Researcher: The target is a DUF2007 domain-containing protein from Cytophagales: MENWIKIFEDASPVRAEIVKGVLESHGIGAVILDRKESAYKIHGYCEVMVQKENSSIATKIIQDEVTF

The starting antibody Fv is: VH: EVQLVQSGAEVKKPGESLKISCKGSGYTSTAFLVGWVRQMPGKGLEWMGMIVIITSFARYSPSFQGQVTISADKSITTAYLQWSSLKASDTAMYYCARIELKNGGIQWDPWGQGTLVTVSS VL: DIVMTQTPLSSPVTLGQPASISCRSSQSLVNDNGNNQLSWLQQRPGQPPRLLIYKGSNRFSGVPDRFSGSGAGTDFTLKISRVEAEDVGVYYCMQSDADAATFGGGTKVEIK

The two are predicted to dock like this:
Amino acid sequence: MENWIKIFEDASPVRAEIVKGVLESHGIGAVILDRKESAYKIHGYCEVMVQKENSSIATKIIQDEVTF
Amino acid sequence: EVQLVQSGAEVKKPGESLKISCKGSGYTSTAFLVGWVRQMPGKGLEWMGMIVIITSFARYSPSFQGQVTISADKSITTAYLQWSSLKASDTAMYYCARIELKNGGIQWDPWGQGTLVTVSS
Amino acid sequence: DIVMTQTPLSSPVTLGQPASISCRSSQSLVNDNGNNQLSWLQQRPGQPPRLLIYKGSNRFSGVPDRFSGSGAGTDFTLKISRVEAEDVGVYYCMQSDADAATFGGGTKVEIK
Repeated sequence: MENWIKIFEDASPVRAEIVKGVLESHGIGAVILDRKESAYKIHGYCEVMVQKENSSIATKIIQDEVTF
Repeated sequence: EVQLVQSGAEVKKPGESLKISCKGSGYTSTAFLVGWVRQMPGKGLEWMGMIVIITSFARYSPSFQGQVTISADKSITTAYLQWSSLKASDTAMYYCARIELKNGGIQWDPWGQGTLVTVSS
Repeated sequence: DIVMTQTPLSSPVTLGQPASISCRSSQSLVNDNGNNQLSWLQQRPGQPPRLLIYKGSNRFSGVPDRFSGSGAGTDFTLKISRVEAEDVGVYYCMQSDADAATFGGGTKVEIK
């Protein structure tokens, strides 16, 4: 996991799945981490992780194609 | 251009199972999200749930949770709606629609032609 | 859950005259980007629904300019400036986000 970074987070697992689906449609592998319990967040949330080498392109794809 | 083609009309008896399909064509590269909608005879539209085709992640309306199964086969860009045991009250028109994310909005377009399901003794 | 309330239930209109349909939501439909997540659908007799308006006021591609949407937050209106015979059908407002969708009860537009 050292080469994986968070590029999206949201309380909605559906929104995280949509982001993952969009990234995968562009050939970018993505993993969702379910942070149900965190000392830093009162409510559970989902993180979408990509490999570092894809972080710039993944961020741009999300900005261009995903608007909630 | 994206098109959604649904499977044909069904006539069933109570207690029988059924799986109907919604096949997308003309799909390009975006994640394919499909919503399912019920319209009972003479009634309005009811959201049943939705699915992210490429991940098979499904979300259900509380009214339909546990009543139907929404699934997908990404290799043929197809969503399914399935009953394990039909009731007469399942008689309705069922629509699928693509859900597209655009510029701070969500658009439901296109819609499939509908699948009429008739459940009677 | 978000409740969507449409009025009127039926709107008989003389050909060529305007029609106006109201939709109210139980909660604000403004998303984090400041956009109203409200769509209008048309369902002609025997046909599937068709998208007319999205984000409260944006006309979808191929929709005639006699259709217009207005409003914000919880109160929205669909107007048809001059009703034509082909406009007969049921009109639905719909709210949708990534997690859920809710339809209004529908308004039947018919020629009197």

Modeller: Every structure and binding outcome here is a model's prediction, with nothing measured.

Researcher: Numbering each chain sequentially, with H: for heavy, L: for light and no prefix for the target, if I introduce H:T55Y, does binding go down?

Modeller: Yes, predicted binding drops sharply. In CDR-H2, H:T55 hydrogen-bonds to E17 and rests against K20. The tyrosine candidate has no reliable pose, but its ring may be too large for this spot. The start remains the parent sequence.

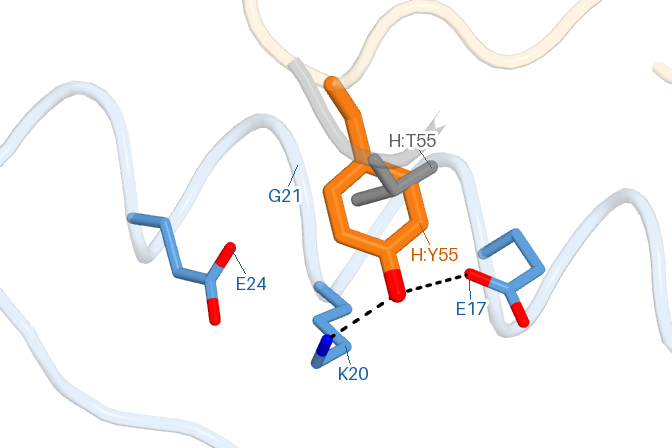
H:T55Y beside E17, K20, G21 and E24, with the old side chain gray, the new one orange and target residues blue. Each close-up shows one of several predicted models, with close polar atoms joined by dashes; the discussion ignores those that don't recur across predictions.

Researcher: Is binding enhanced by L:A98W?

Modeller: No, it is predicted to be essentially unaltered. This CDR-L3 alanine touches R15 and F68. Tryptophan also reaches V14 and I18, but covering more nonpolar surface brings no evident benefit, so alanine stays.

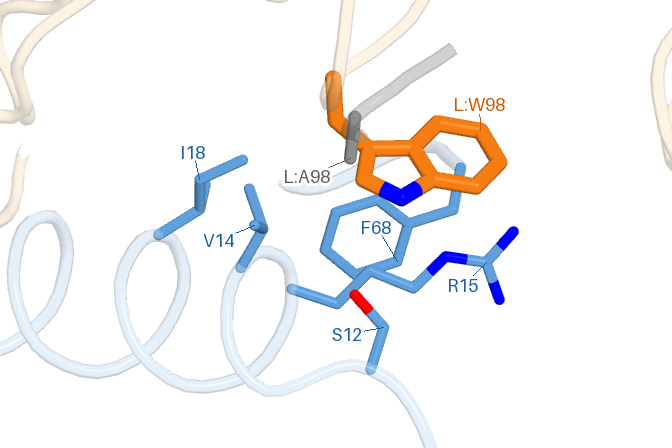
L:A98W with S12, V14, R15, I18 and F68.

Researcher: Does combining H:V52K and L:D99V hurt binding?

Modeller: Yes, it badly hurts predicted binding. In the parent sequence, H:V52 lies against I18, while L:D99 hydrogen-bonds to S12 and touches V14. The candidate cannot be placed with confidence. Burying a charge or losing that hydrogen bond could each be responsible.

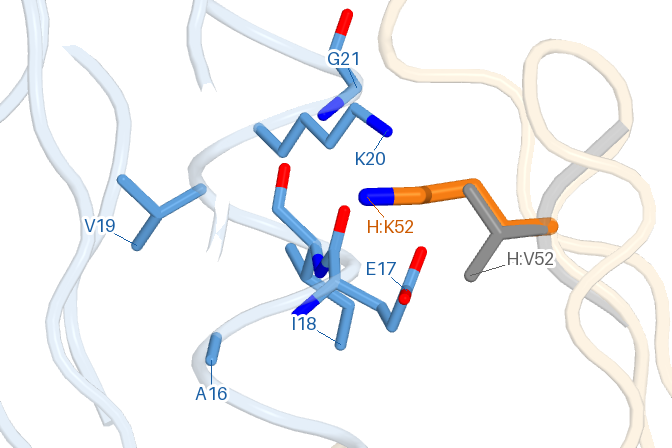
H:V52K overlaid on the parent's pose, near A16 through G21.

Researcher: Judge H:I54Y: does binding drop?

Modeller: No, predicted binding climbs, and this becomes the parent sequence. Tyrosine keeps the CDR-H2 isoleucine's contacts with G21 and E24 and adds S25, so its broad ring may cover the helix better. Elsewhere, H:L33 shifts from I18 to V14, and H:G104 gains a backbone hydrogen bond with F68.

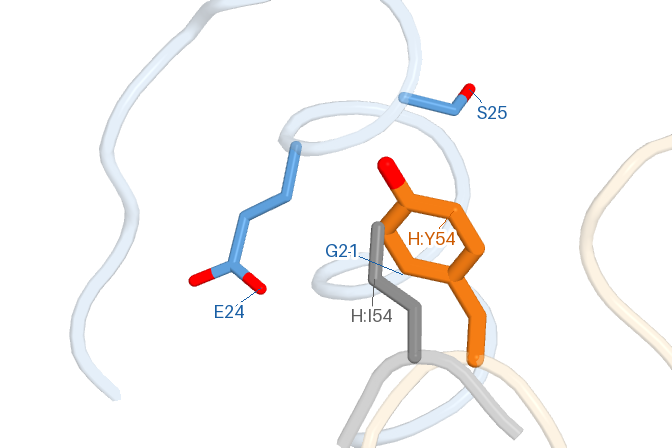
H:I54Y with G21, E24 and S25.

Researcher: Evaluate the effect of H:A31S on affinity.

Modeller: Computed affinity increases, and serine is carried forward. The CDR-H1 alanine only grazes I18 and V22, whereas serine settles against I18. Its hydroxyl shows no hydrogen bond to the target, so a closer fit is only a tentative explanation.

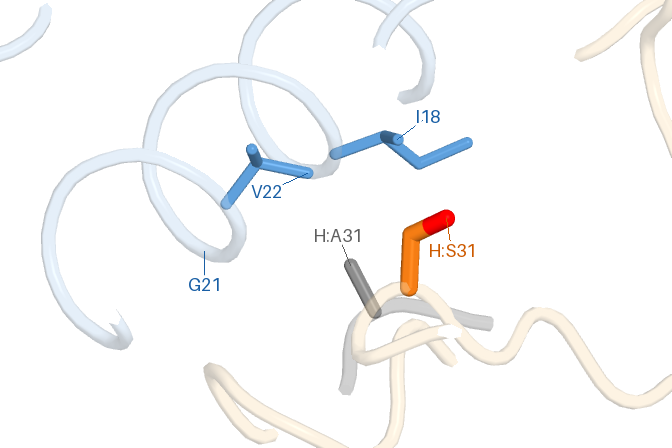
H:A31S with I18, G21 and V22.

Researcher: Is the candidate with H:Y54T and L:D99F worth pursuing?

Modeller: No, it is predicted to bind far worse. It removes the ring lying along G21, E24 and S25, and the carboxylate that hydrogen-bonds to S12 and the V14 backbone. No dependable pose emerges, and either loss could matter.

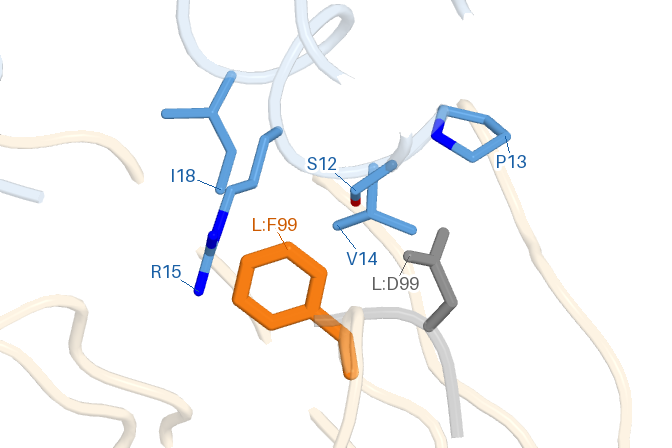
L:D99F overlaid on the parent's pose, near S12, P13, V14, R15 and I18.

Researcher: So if I introduce H:F57Y, does binding go down?

Modeller: No, modelled binding holds steady. Either ring at this CDR-H2 position sits against P13, V14 and E17. The added hydroxyl finds no new partner, and phenylalanine stays.

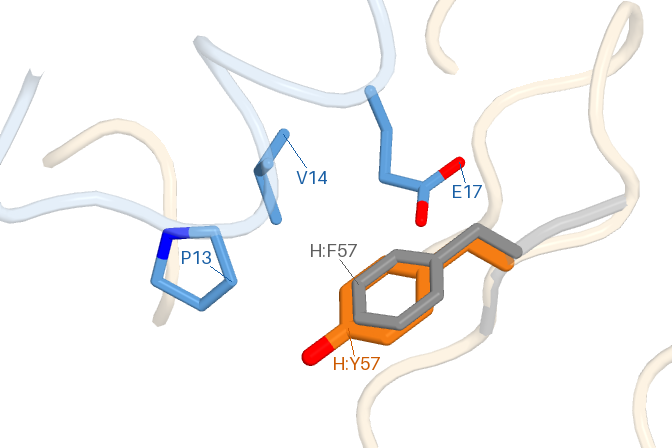
H:F57Y with P13, V14 and E17.

Researcher: Is binding enhanced by L:A98I?

Modeller: No, predicted binding is greatly diminished. Isoleucine adds I18 to alanine's contacts with V14 and R15. However, H:L33 loses V14, H:V52 loses E17, and H:N103 loses its backbone hydrogen bond with T67. Tryptophan is tolerated in an earlier parent sequence, so the trouble may be branching near the backbone more than size.

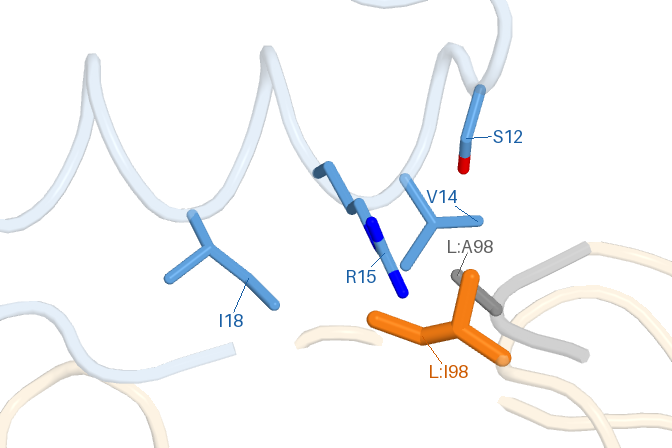
L:A98I with S12, V14, R15 and I18.

Researcher: Does pairing L:N31Y with L:Q37F hurt binding?

Modeller: No, it helps predicted binding, and both enter the parent sequence. Neither CDR-L1 position has a stable target contact just beforehand. Now L:Y31 touches and hydrogen-bonds to D10, and both new rings meet F68. Aromatic packing around that terminal phenylalanine plausibly helps, though neither substitution can take the credit alone.

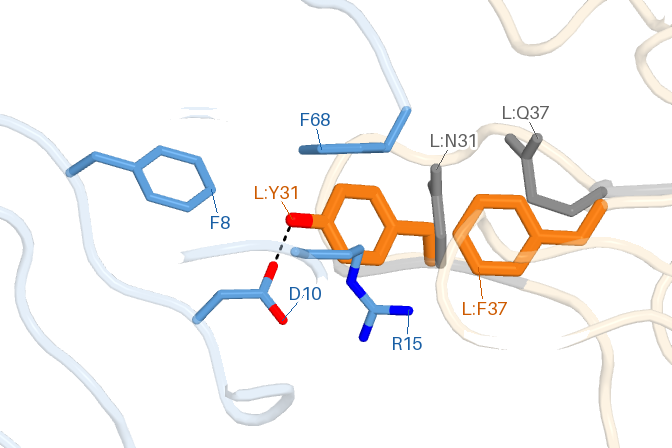
L:N31Y and L:Q37F with F8, D10, R15 and F68, the old binder overlaid on the new pose.

Researcher: Judge L:F37Y: does binding drop?

Modeller: Yes, it drops steeply in the prediction, so phenylalanine stays. The ring still meets F68, but L:D99 loses its hydrogen bond to S12. The hydroxyl may be awkward to bury, although the local contacts do not explain so large an effect.

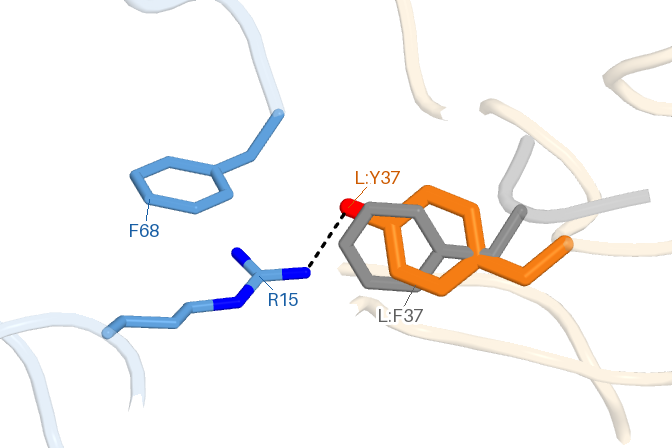
L:F37Y with R15 and F68.

Researcher: Evaluate the effect of L:A100E on affinity.

Modeller: There is no discernible effect on computed affinity. Neither side chain at this CDR-L3 position engages the target consistently, which probably explains why a charge is tolerated. The parent sequence keeps alanine.

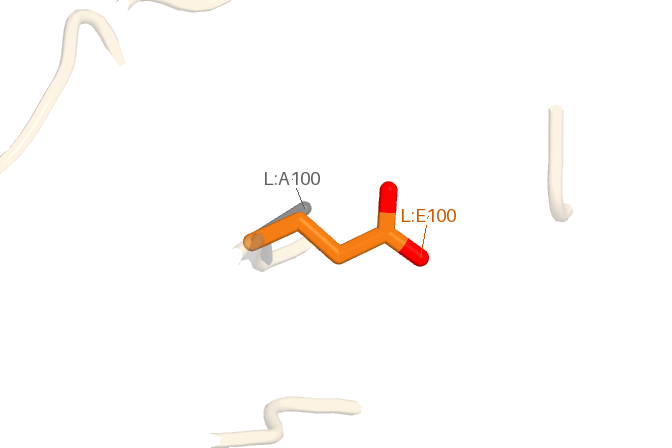
L:A100E, the old binder overlaid on the new pose, with no target residue close enough to draw.

Researcher: Is H:V52A worth pursuing?

Modeller: No, it is expected to bind much worse. Valine reaches I18, while alanine has no lasting target contact, and nearby H:Y54 loses E24. Removing two methyl groups probably leaves a gap against the helix.

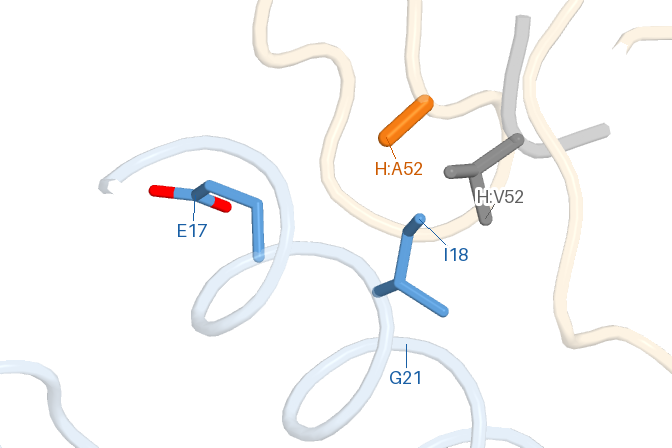
H:V52A with E17, I18 and G21.

Researcher: If I introduce H:S31T and L:D99L together, does binding go down?

Modeller: Yes, predicted binding falls a long way. Threonine firms up serine's marginal contact with V22 and hydrogen-bonds to S25. Leucine keeps V14 but loses aspartate's bond to S12. H:K102 also gains a backbone hydrogen bond with E65, and L:Y31 reaches R15. Losing the S12 bond may outweigh these gains, but the two substitutions cannot be separated, and neither is kept.

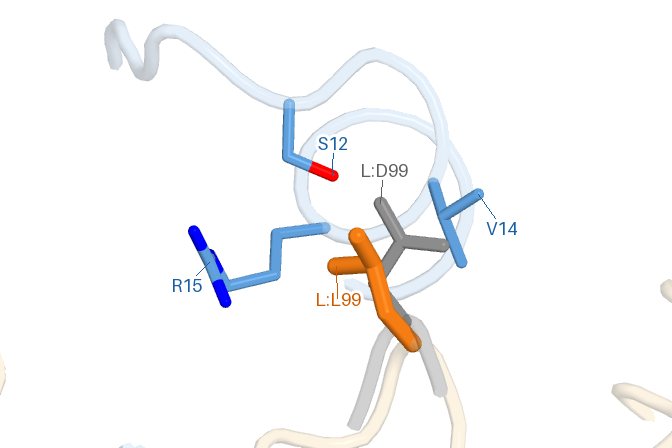
L:D99L with S12, V14 and R15.

Researcher: Is binding enhanced by H:F57S?

Modeller: No, modelled binding is severely diminished. Serine keeps phenylalanine's contact with E17 but loses V14, while H:Y54 gains a hydrogen bond to the E24 backbone. Since tyrosine is tolerated here, a ring covering V14 seems to be what matters.

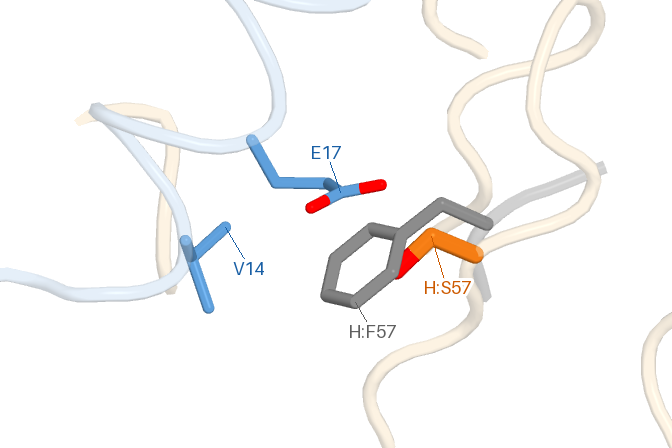
H:F57S with V14 and E17.

Researcher: Does L:D97H hurt binding?

Modeller: No, it is predicted to help, and histidine joins the parent sequence. This CDR-L3 position gives up a salt bridge with R15, while its backbone still hydrogen-bonds to that residue. L:Y31 gains contact with R15, and the H:T30 backbone bonds to S25. The salt bridge may not repay the cost of stripping water from aspartate.

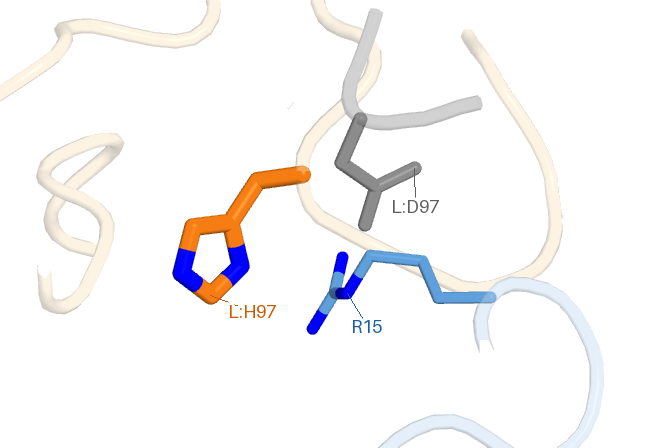
L:D97H with R15.

Researcher: Judge H:G105L: does binding drop?

Modeller: Yes, computed binding drops heavily. This CDR-H3 glycine only brushes T67 and F68. Leucine presses against F68, but H:L101 shifts from F68 to I18, and H:M50 loses I18. The new side chain appears to displace existing packing.

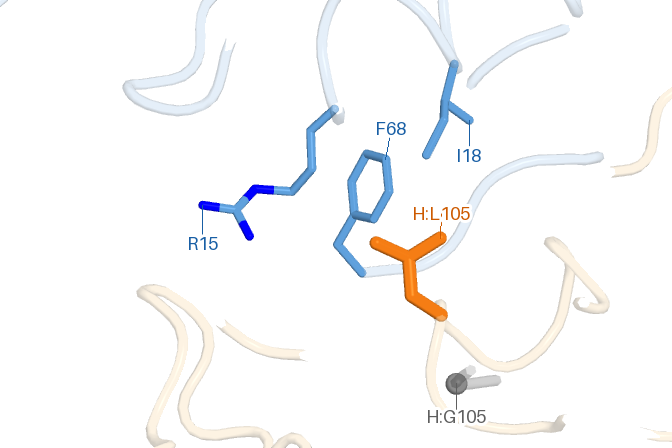
H:G105L with R15, I18 and F68, the old binder overlaid on the new pose.

Researcher: Evaluate the effect of H:G105D on affinity.

Modeller: Predicted affinity decreases greatly, so glycine stays. Aspartate merely skims T67, and H:L101 loses its backbone hydrogen bond with that residue. With both a nonpolar and a charged replacement faring badly, the loop probably needs glycine's small size or backbone freedom.

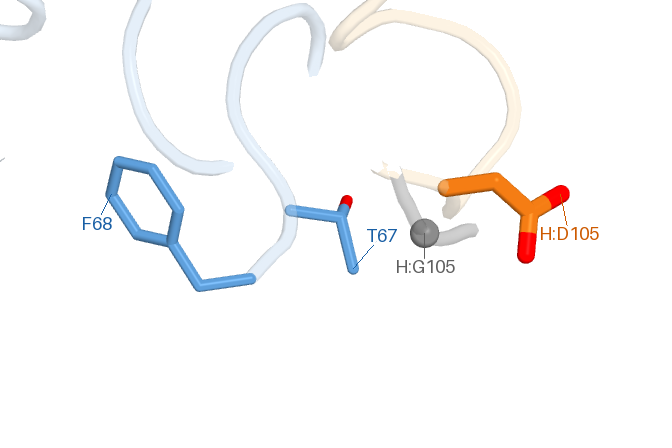
H:G105D with T67 and F68.

Researcher: Is L:H97N worth pursuing?

Modeller: Not for binding, which is predicted to be about the same, so histidine stays. Asparagine keeps the backbone hydrogen bond to R15. L:A98 gains F68, while H:T30 loses its bonds to S25 and H26. This suggests that shedding aspartate's charge matters more than having histidine's ring.

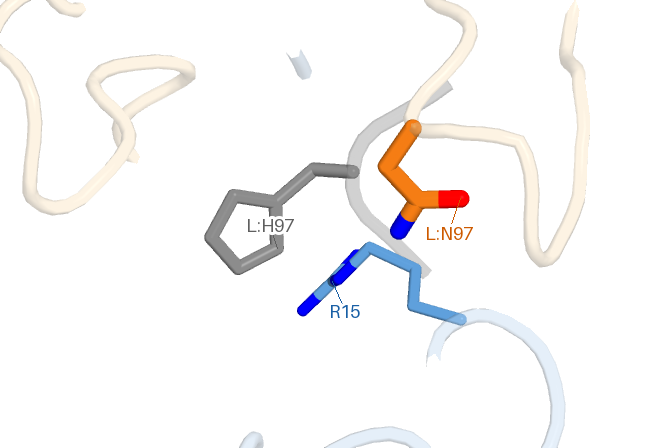
L:H97N with R15.

Researcher: Which candidate is best overall?

Modeller: The one carrying H:A31S, H:I54Y, L:N31Y, L:Q37F and L:D97H. It has a confidently modelled interface and is predicted to bind far better than the start.

Its sequence is: VH: EVQLVQSGAEVKKPGESLKISCKGSGYTSTSFLVGWVRQMPGKGLEWMGMIVIYTSFARYSPSFQGQVTISADKSITTAYLQWSSLKASDTAMYYCARIELKNGGIQWDPWGQGTLVTVSS VL: DIVMTQTPLSSPVTLGQPASISCRSSQSLVYDNGNNFLSWLQQRPGQPPRLLIYKGSNRFSGVPDRFSGSGAGTDFTLKISRVEAEDVGVYYCMQSHADAATFGGGTKVEIK

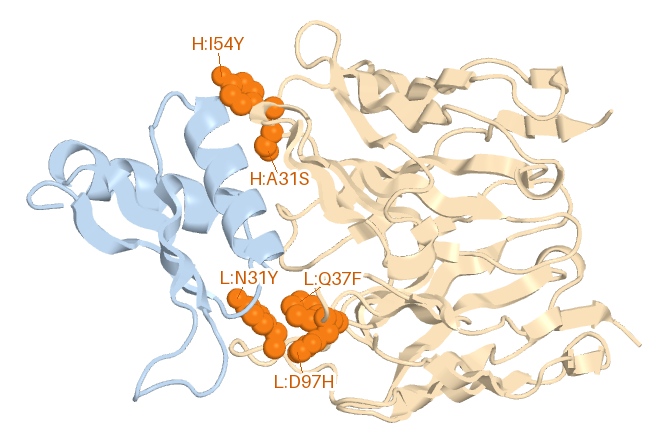
The final complex, with the target pale blue, the binder pale orange and side chains that differ from the start as orange spheres.

Researcher: What does this target want from a binder?

Modeller: The predictions favor close, largely nonpolar packing along the helical face from V14 to S25. That means valine at H:52 against I18, alongside H:L33 and H:M50, tyrosine at H:54 over E24 and S25, and an aromatic ring at H:57 over V14 and E17. Small polar side chains suit H:31 and H:55.

At the target's tail, they favor L:Y31 and L:F37 together around F68, with the tyrosine hydrogen-bonding to D10 and the H:L101 backbone pairing with T67. In CDR-L3, they prefer histidine or asparagine to aspartate at L:97. Aspartate at L:99, bonded to S12, looks worth keeping, although every replacement comes with a second substitution.

They argue against tyrosine at H:55 or L:37, isoleucine at L:98, shrinking H:V52 or H:F57, and giving H:G105 a side chain.